The target was a lipocalin-like domain-containing protein from Bacteroidota.

Target sequence: METLFEKLLGTWTLVELIEVPVGGGAITHPMGENPKGLIMYNPDGFMSAQIMDTHRENFHQEHWTNATPEEYTQEGSTYLAYSGPFKTDDEKQLVSHTMYISLFPNWTGQTQNRIVIFKDGFLHLESEKPFTSNLRLVTHQLTWKRV

Starting minibinder sequence: SRYAGGEVNEAALRALLARLRREFEVLYRAMEFDPDLTYGEEARLIHPVFEKRAYELLEEVGPGEIATGGAAPYVEATIQNAIALSILELQERR

The two are predicted to dock like this:
Amino acid sequence: METLFEKLLGTWTLVELIEVPVGGGAITHPMGENPKGLIMYNPDGFMSAQIMDTHRENFHQEHWTNATPEEYTQEGSTYLAYSGPFKTDDEKQLVSHTMYISLFPNWTGQTQNRIVIFKDGFLHLESEKPFTSNLRLVTHQLTWKRV
Amino acid sequence: SRYAGGEVNEAALRALLARLRREFEVLYRAMEFDPDLTYGEEARLIHPVFEKRAYELLEEVGPGEIATGGAAPYVEATIQNAIALSILELQERR
């Protein structure tokens, strides 16, 4: 039987990202209803993920370090990115991501677990641990498909 | 108006939240969980217990004693945030 590590290897594109309230209520789409993303798991034990909202306007200038505060706000609130080593747990069906680098600075240096589910050719990654969003407790659920 | 056309009794709200924090800890310690649950799965079991107790206490105190008019949604959001933060804090100390 193929290990979780072996099943994850390769490149996956994002199908869906939803935010699911722990206490019930409507799901939301933190990166819009049609986000784009890539996640890659390498044989050397490193992964990289990038997820973005498709509603992202070009800066008014051509240089990525020369933008207005409003442009940086839109840029930063519509993207997630992190990379680092990963480890798997076949018994618990978890993947651990250690975020050596992260767009969101609060995640840098953290290890976060995801529940891994393979179904009908899709890879589902779910937050193992809840967190707050808009004063409510939530988890994220992501659906990925192999390139 | 301070809260969308209503008023909040800040002292009463603070007292309710302090009582809830203490009661949530007692409730959590009395709960037993499958050790194989993820934190998210555990939180989904905890939340309805905390929520039920929170609204029982709000009813006991009298919602009108806490807030009038349009301030009720602010109180609701504050209670939900207290539930969320308590779950996170209690899971971390475990």

Every structure and outcome here was predicted by computation, and none was measured.

The first mutant carried Arg44Asp in the binder's second helix, where the arginine had lain against target Val22 and hydrogen-bonded to Thr139 and the Pro21 backbone. It came out behind the starting design in the prediction, and the start remained the current lead. The mutant could not be placed reliably on the target. Aspartate, short and lacking side-chain hydrogen-bond donors, probably could not take over the arginine's contacts.

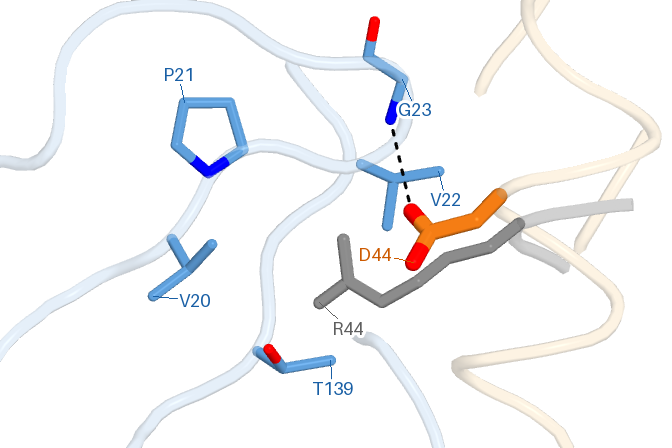
Arg44Asp near target Pro21, Val22 and Thr139, with the old side chain gray, the new one orange and target residues blue. Dashes in these pictures mark polar contacts in a single prediction; only those that persist from model to model count as bonds in the text.

Thr38Lys + Ala43Arg + Leu88Phe altered a loop threonine that touched target Ile115, a second-helix alanine against Val22, and a third-helix leucine against Pro130 and Leu137. The predicted effect was strongly negative, and no dependable binding geometry emerged. Larger side chains may have crowded the interface, although the loss could not be assigned to any one of them.

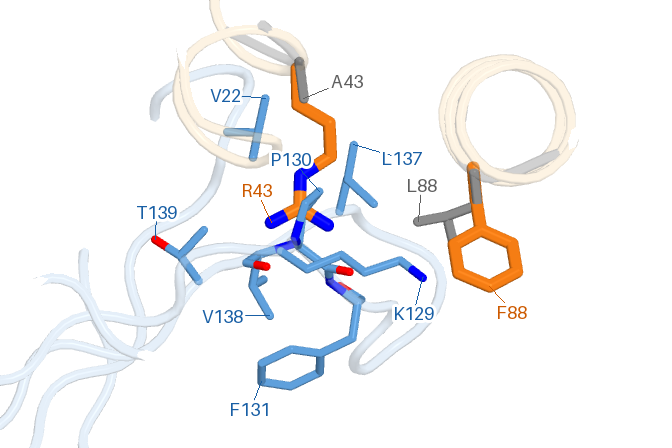
Leu88Phe and Ala43Arg, overlaid on the earlier design's pose, with target Val22, Pro130, Phe131 and Leu137.

Leu88Ile exchanged that same leucine, resting on target Pro130 and Leu137, for its isomer. This mutant outperformed the start in silico and became the current lead. Ile88 kept the contact with Leu137 and leaned on Phe131 in place of Pro130. Since the two side chains share size and nonpolar character, the gain probably came from shape, with branching nearer the backbone suiting this hydrophobic patch on the target's strands.

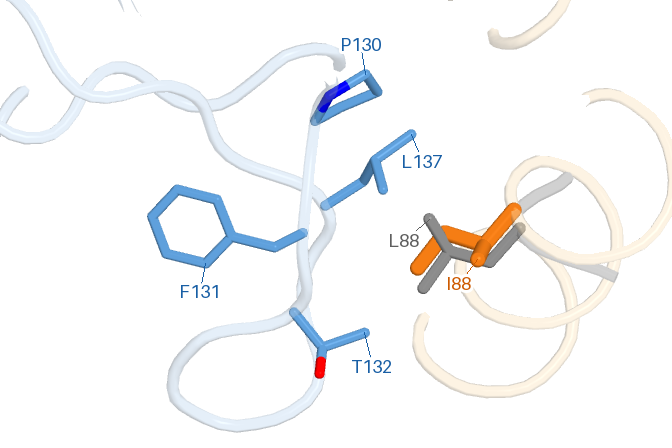
Leu88Ile among target Pro130, Phe131, Thr132 and Leu137.

Ile88Met + Gln91Ile + Glu92Asp changed the end of the third helix. Ile88 had contacted target Phe131 and Leu137, Gln91 had grazed Pro130, and Glu92 had formed a salt bridge with Lys129. The modelled interface deteriorated sharply, leaving the binder's position uncertain. A flexible methionine might have fitted the patch poorly and a shorter aspartate might have missed the lysine, but this mutant could not separate those possibilities.

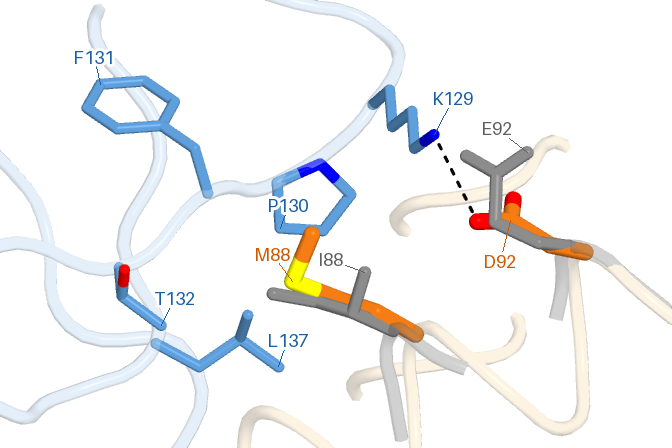
Ile88Met and Glu92Asp with target Lys129, Phe131 and Leu137.

In Ala77Ile + Gln80Phe + Glu92Phe, also on the third helix, the original residues had respectively brushed target Leu135, lain against Arg136 and paired with Lys129. The mutant came out far behind the current lead in the prediction and had no well-defined placement. Phenylalanine at binder position 92 could not form the salt bridge, a possible cause that was not tested alone.

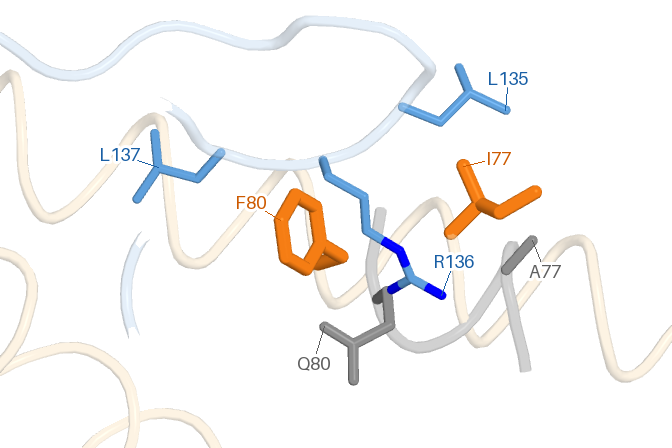
Gln80Phe and Ala77Ile beside target Leu135, Arg136 and Leu137.

Ala43Tyr replaced a small side chain that, in the current lead, lightly touched target Val22, Pro130 and Leu137. The modelled interaction got much weaker. With no trustworthy complex to inspect, the likeliest explanation was steric: a space that held a methyl group had too little room for a phenol ring. The earlier mutant containing Ala43Arg was consistent with that reading.

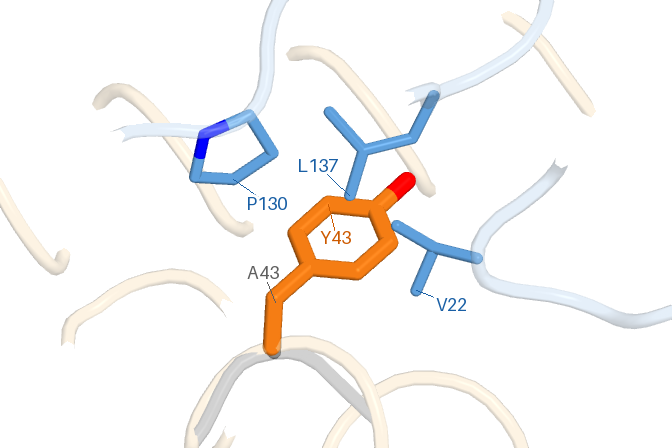
Ala43Tyr, overlaid on the earlier design's pose, with target Val22, Pro130 and Leu137.

Tyr39Arg + Ala77Tyr + Ala84Gln involved both contacting helices. Binder Tyr39 had rested on target Glu128 and Lys129, Ala77 had just reached Leu135, and Ala84 had sat against Leu137. This combination underperformed badly in silico and gave no convincing complex. Arginine beside the target's lysine, or a longer polar side chain against its leucine, could have been unfavorable, as could the added bulk at position 77.

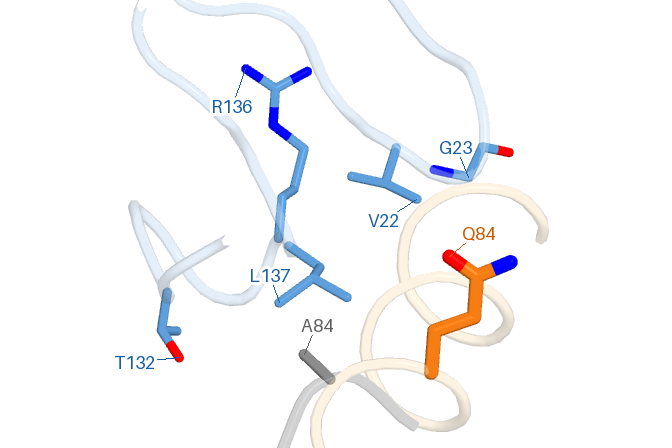
Ala84Gln with target Thr132, Arg136 and Leu137.

Ile88Met was then made alone, at the binder's contact with target Phe131 and Leu137. Its predicted effect was strongly negative, and the binder's placement was again unreliable. Methionine could therefore have accounted for the earlier loss with Gln91Ile and Glu92Asp, without clearing those replacements. Hydrophobicity alone seemed insufficient here, as the compact, branched leucine and isoleucine both fared better.

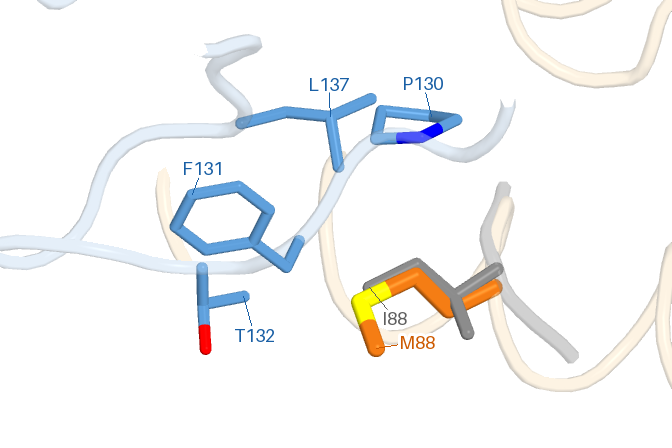
Ile88Met among target Pro130, Phe131, Thr132 and Leu137.

Gly40Val added a side chain near the start of the second helix, where glycine had only skimmed target Glu128 and Pro130. The modelled interface improved greatly, and this mutant, which retained Ile88, became the current lead. Val40 nestled against target Lys129 and Thr139, while binder Arg44 lost its close contact with Val22 and its hydrogen bond to Thr139. Valine probably filled a gap against the target's surface, which apparently outweighed those losses.

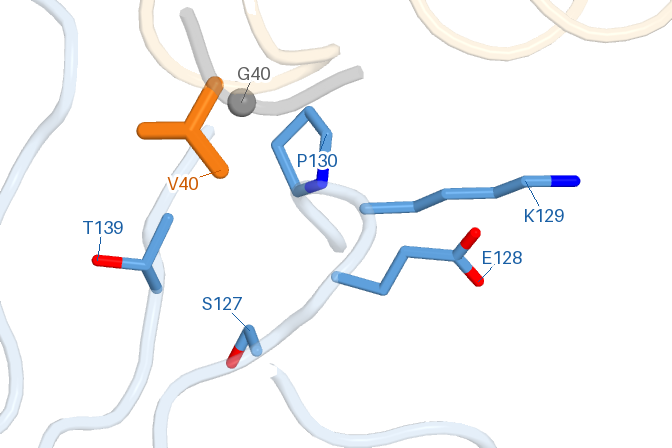
Gly40Val with target Glu128, Lys129, Pro130 and Thr139.

Arg29Asp + Arg44Lys + Ala77Asp came next. Arg29, in the first helix, had no consistent contact with the target, Arg44 now only grazed target Val22 and Gln141, and Ala77 lay at the fringe of Leu135 and Arg136. The mutant came out ahead in the prediction, so all three replacements entered the current lead. Asp77 pressed against Leu135 and formed a salt bridge with Arg136. Asp29 still had no steady partner, Lys44 just reached Val22, and binder His47 lost its packing against Val22. The new charge pair was the most plausible source of the gain, though no mutant isolated it.

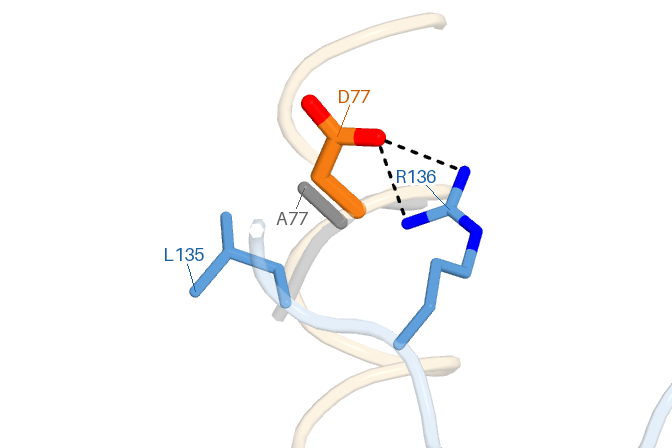
Ala77Asp beside target Leu135 and Arg136.

Tyr39Glu + Asn81Tyr + Ala84Ile replaced the tyrosine lying on target Glu128 and Lys129, the alanine against Leu137, and an asparagine that touched Leu135 and shared a backbone-to-backbone hydrogen bond with it. The modelled interaction became far weaker, with no credible bound arrangement. Binder Glu39 may have been repelled by target Glu128, or the bulkier residues may have held the third helix away from the target.

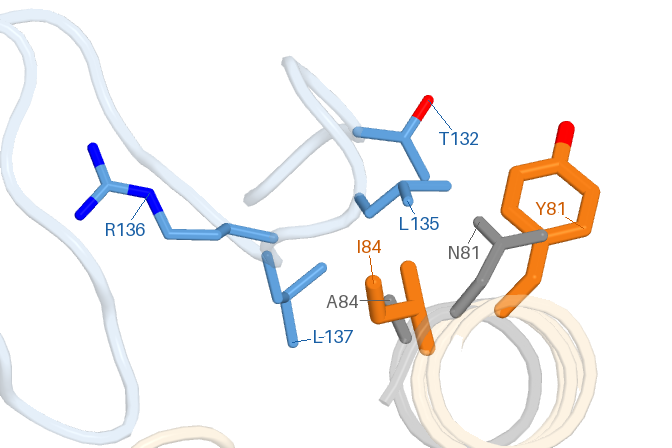
Ala84Ile and Asn81Tyr with target Thr132, Leu135 and Leu137.

Glu76Asn removed a negative charge from a third-helix position in marginal contact with target Arg136. It came out about level in the prediction and was not carried forward. Asn76 touched the arginine just as lightly, suggesting that this charge contributed little, at least with Asp77 present.

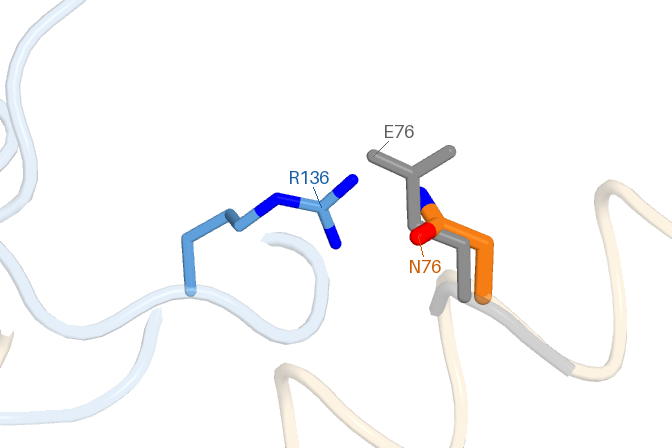
Glu76Asn near target Arg136.

Gln80Met + Asn81Ile + Gln91Tyr changed three amides on the third helix: Gln80 against target Arg136, Asn81 against Leu135, and Gln91 at the edge of Pro130. The mutant underperformed the current lead in silico. Met80 stayed on Arg136, Ile81 contacted Thr132 and Leu135, and Tyr91 settled on Pro130. Binder Val40 and His47 also regained contact with target Lys129 and Val22, respectively. However, the backbone hydrogen bond between position 81 and Leu135 disappeared. Isoleucine may have shifted the backbone enough to cost more than the added packing returned, but its role was not isolated.

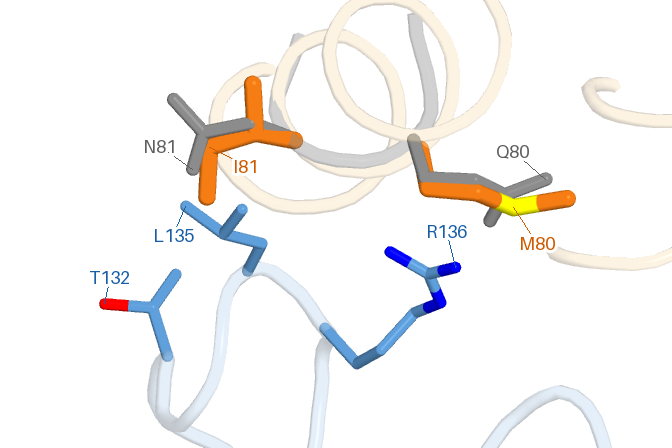
Asn81Ile and Gln80Met with target Thr132, Leu135 and Arg136.

Gln80Met by itself put a nonpolar chain where glutamine had lain along target Arg136. The modelled interaction was essentially unchanged, and the current lead stood. Met80 kept the arginine contact, and binder His47 again met target Val22. This pointed to Asn81Ile, Gln91Tyr or the combination as the source of the preceding loss.

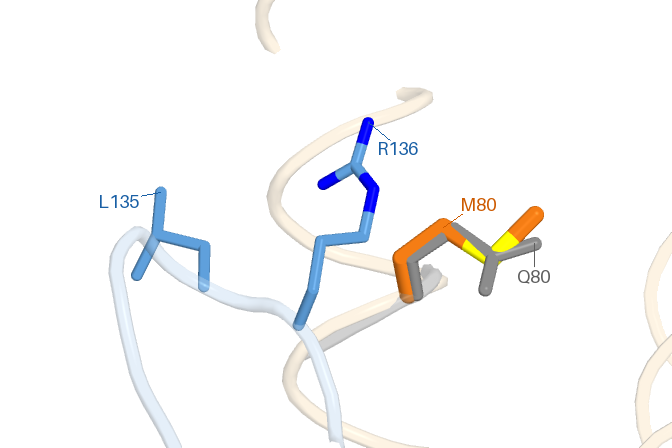
Gln80Met beside target Leu135 and Arg136.

Gln80Trp placed a large aromatic ring at the same contact with target Arg136. The predicted effect was roughly neutral, so glutamine was retained. Trp80 reached target Gly23 as well as Arg136, and binder His47 touched Val22, yet these additions brought no evident benefit. The position was probably open enough to accept varied side chains, which also made Gln80Phe a less likely cause of the earlier loss.

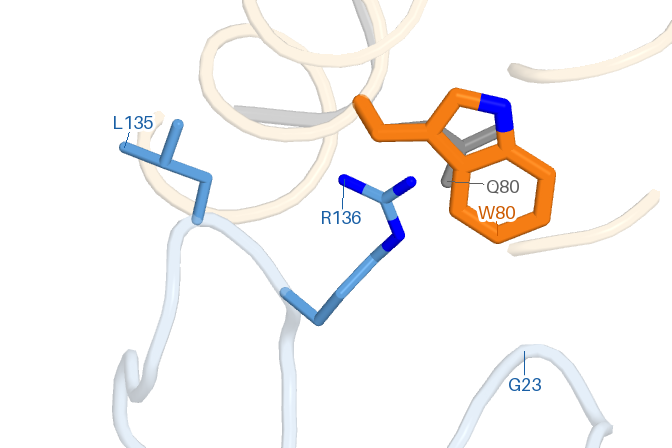
Gln80Trp with target Gly23, Leu135 and Arg136.

The best design overall carried Arg29Asp + Gly40Val + Arg44Lys + Ala77Asp + Leu88Ile. It came out far ahead of the start in the prediction, and its interface was modelled with confidence.

Final sequence: SRYAGGEVNEAALRALLARLRREFEVLYDAMEFDPDLTYVEEAKLIHPVFEKRAYELLEEVGPGEIATGGAAPYVEDTIQNAIALSIIELQERR

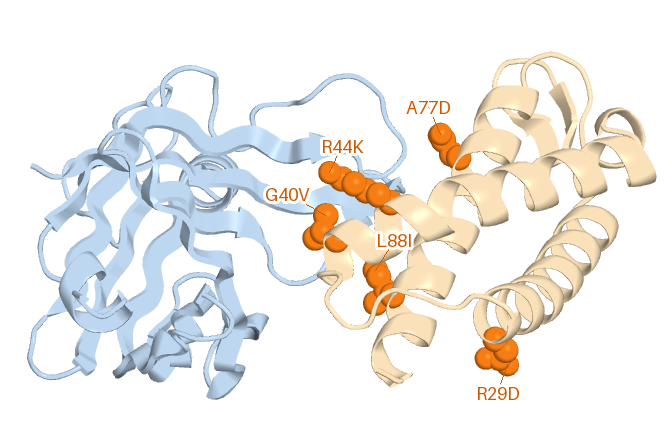
The whole final complex, with the target pale blue, the binder pale orange and side chains that differ from the start as orange spheres.

The predictions favored a binder whose second and third helices covered the target from Glu128 to Thr139 with compact side chains. The clearest preferences were for branched nonpolar residues: Val40 against target Thr139, and Ile88 against Phe131 and Leu137. Binder His47, Ala84 and Ile87 also gathered around Leu137, while Leu85 met Thr132 and Tyr39 lay on Glu128 and Lys129. On the less direct evidence of combined replacements, the predictions favored aspartate at position 77, facing target Arg136, and asparagine at 81, with its backbone bonded to Leu135. Positions 76 and 80 tolerated the single replacements tried. The predictions disfavored tyrosine at 43, methionine at 88 and, in the starting design, aspartate at 44. Mutants that enlarged Ala84, put a charge at 39 or replaced Glu92 also fell far behind, though always in company with other changes.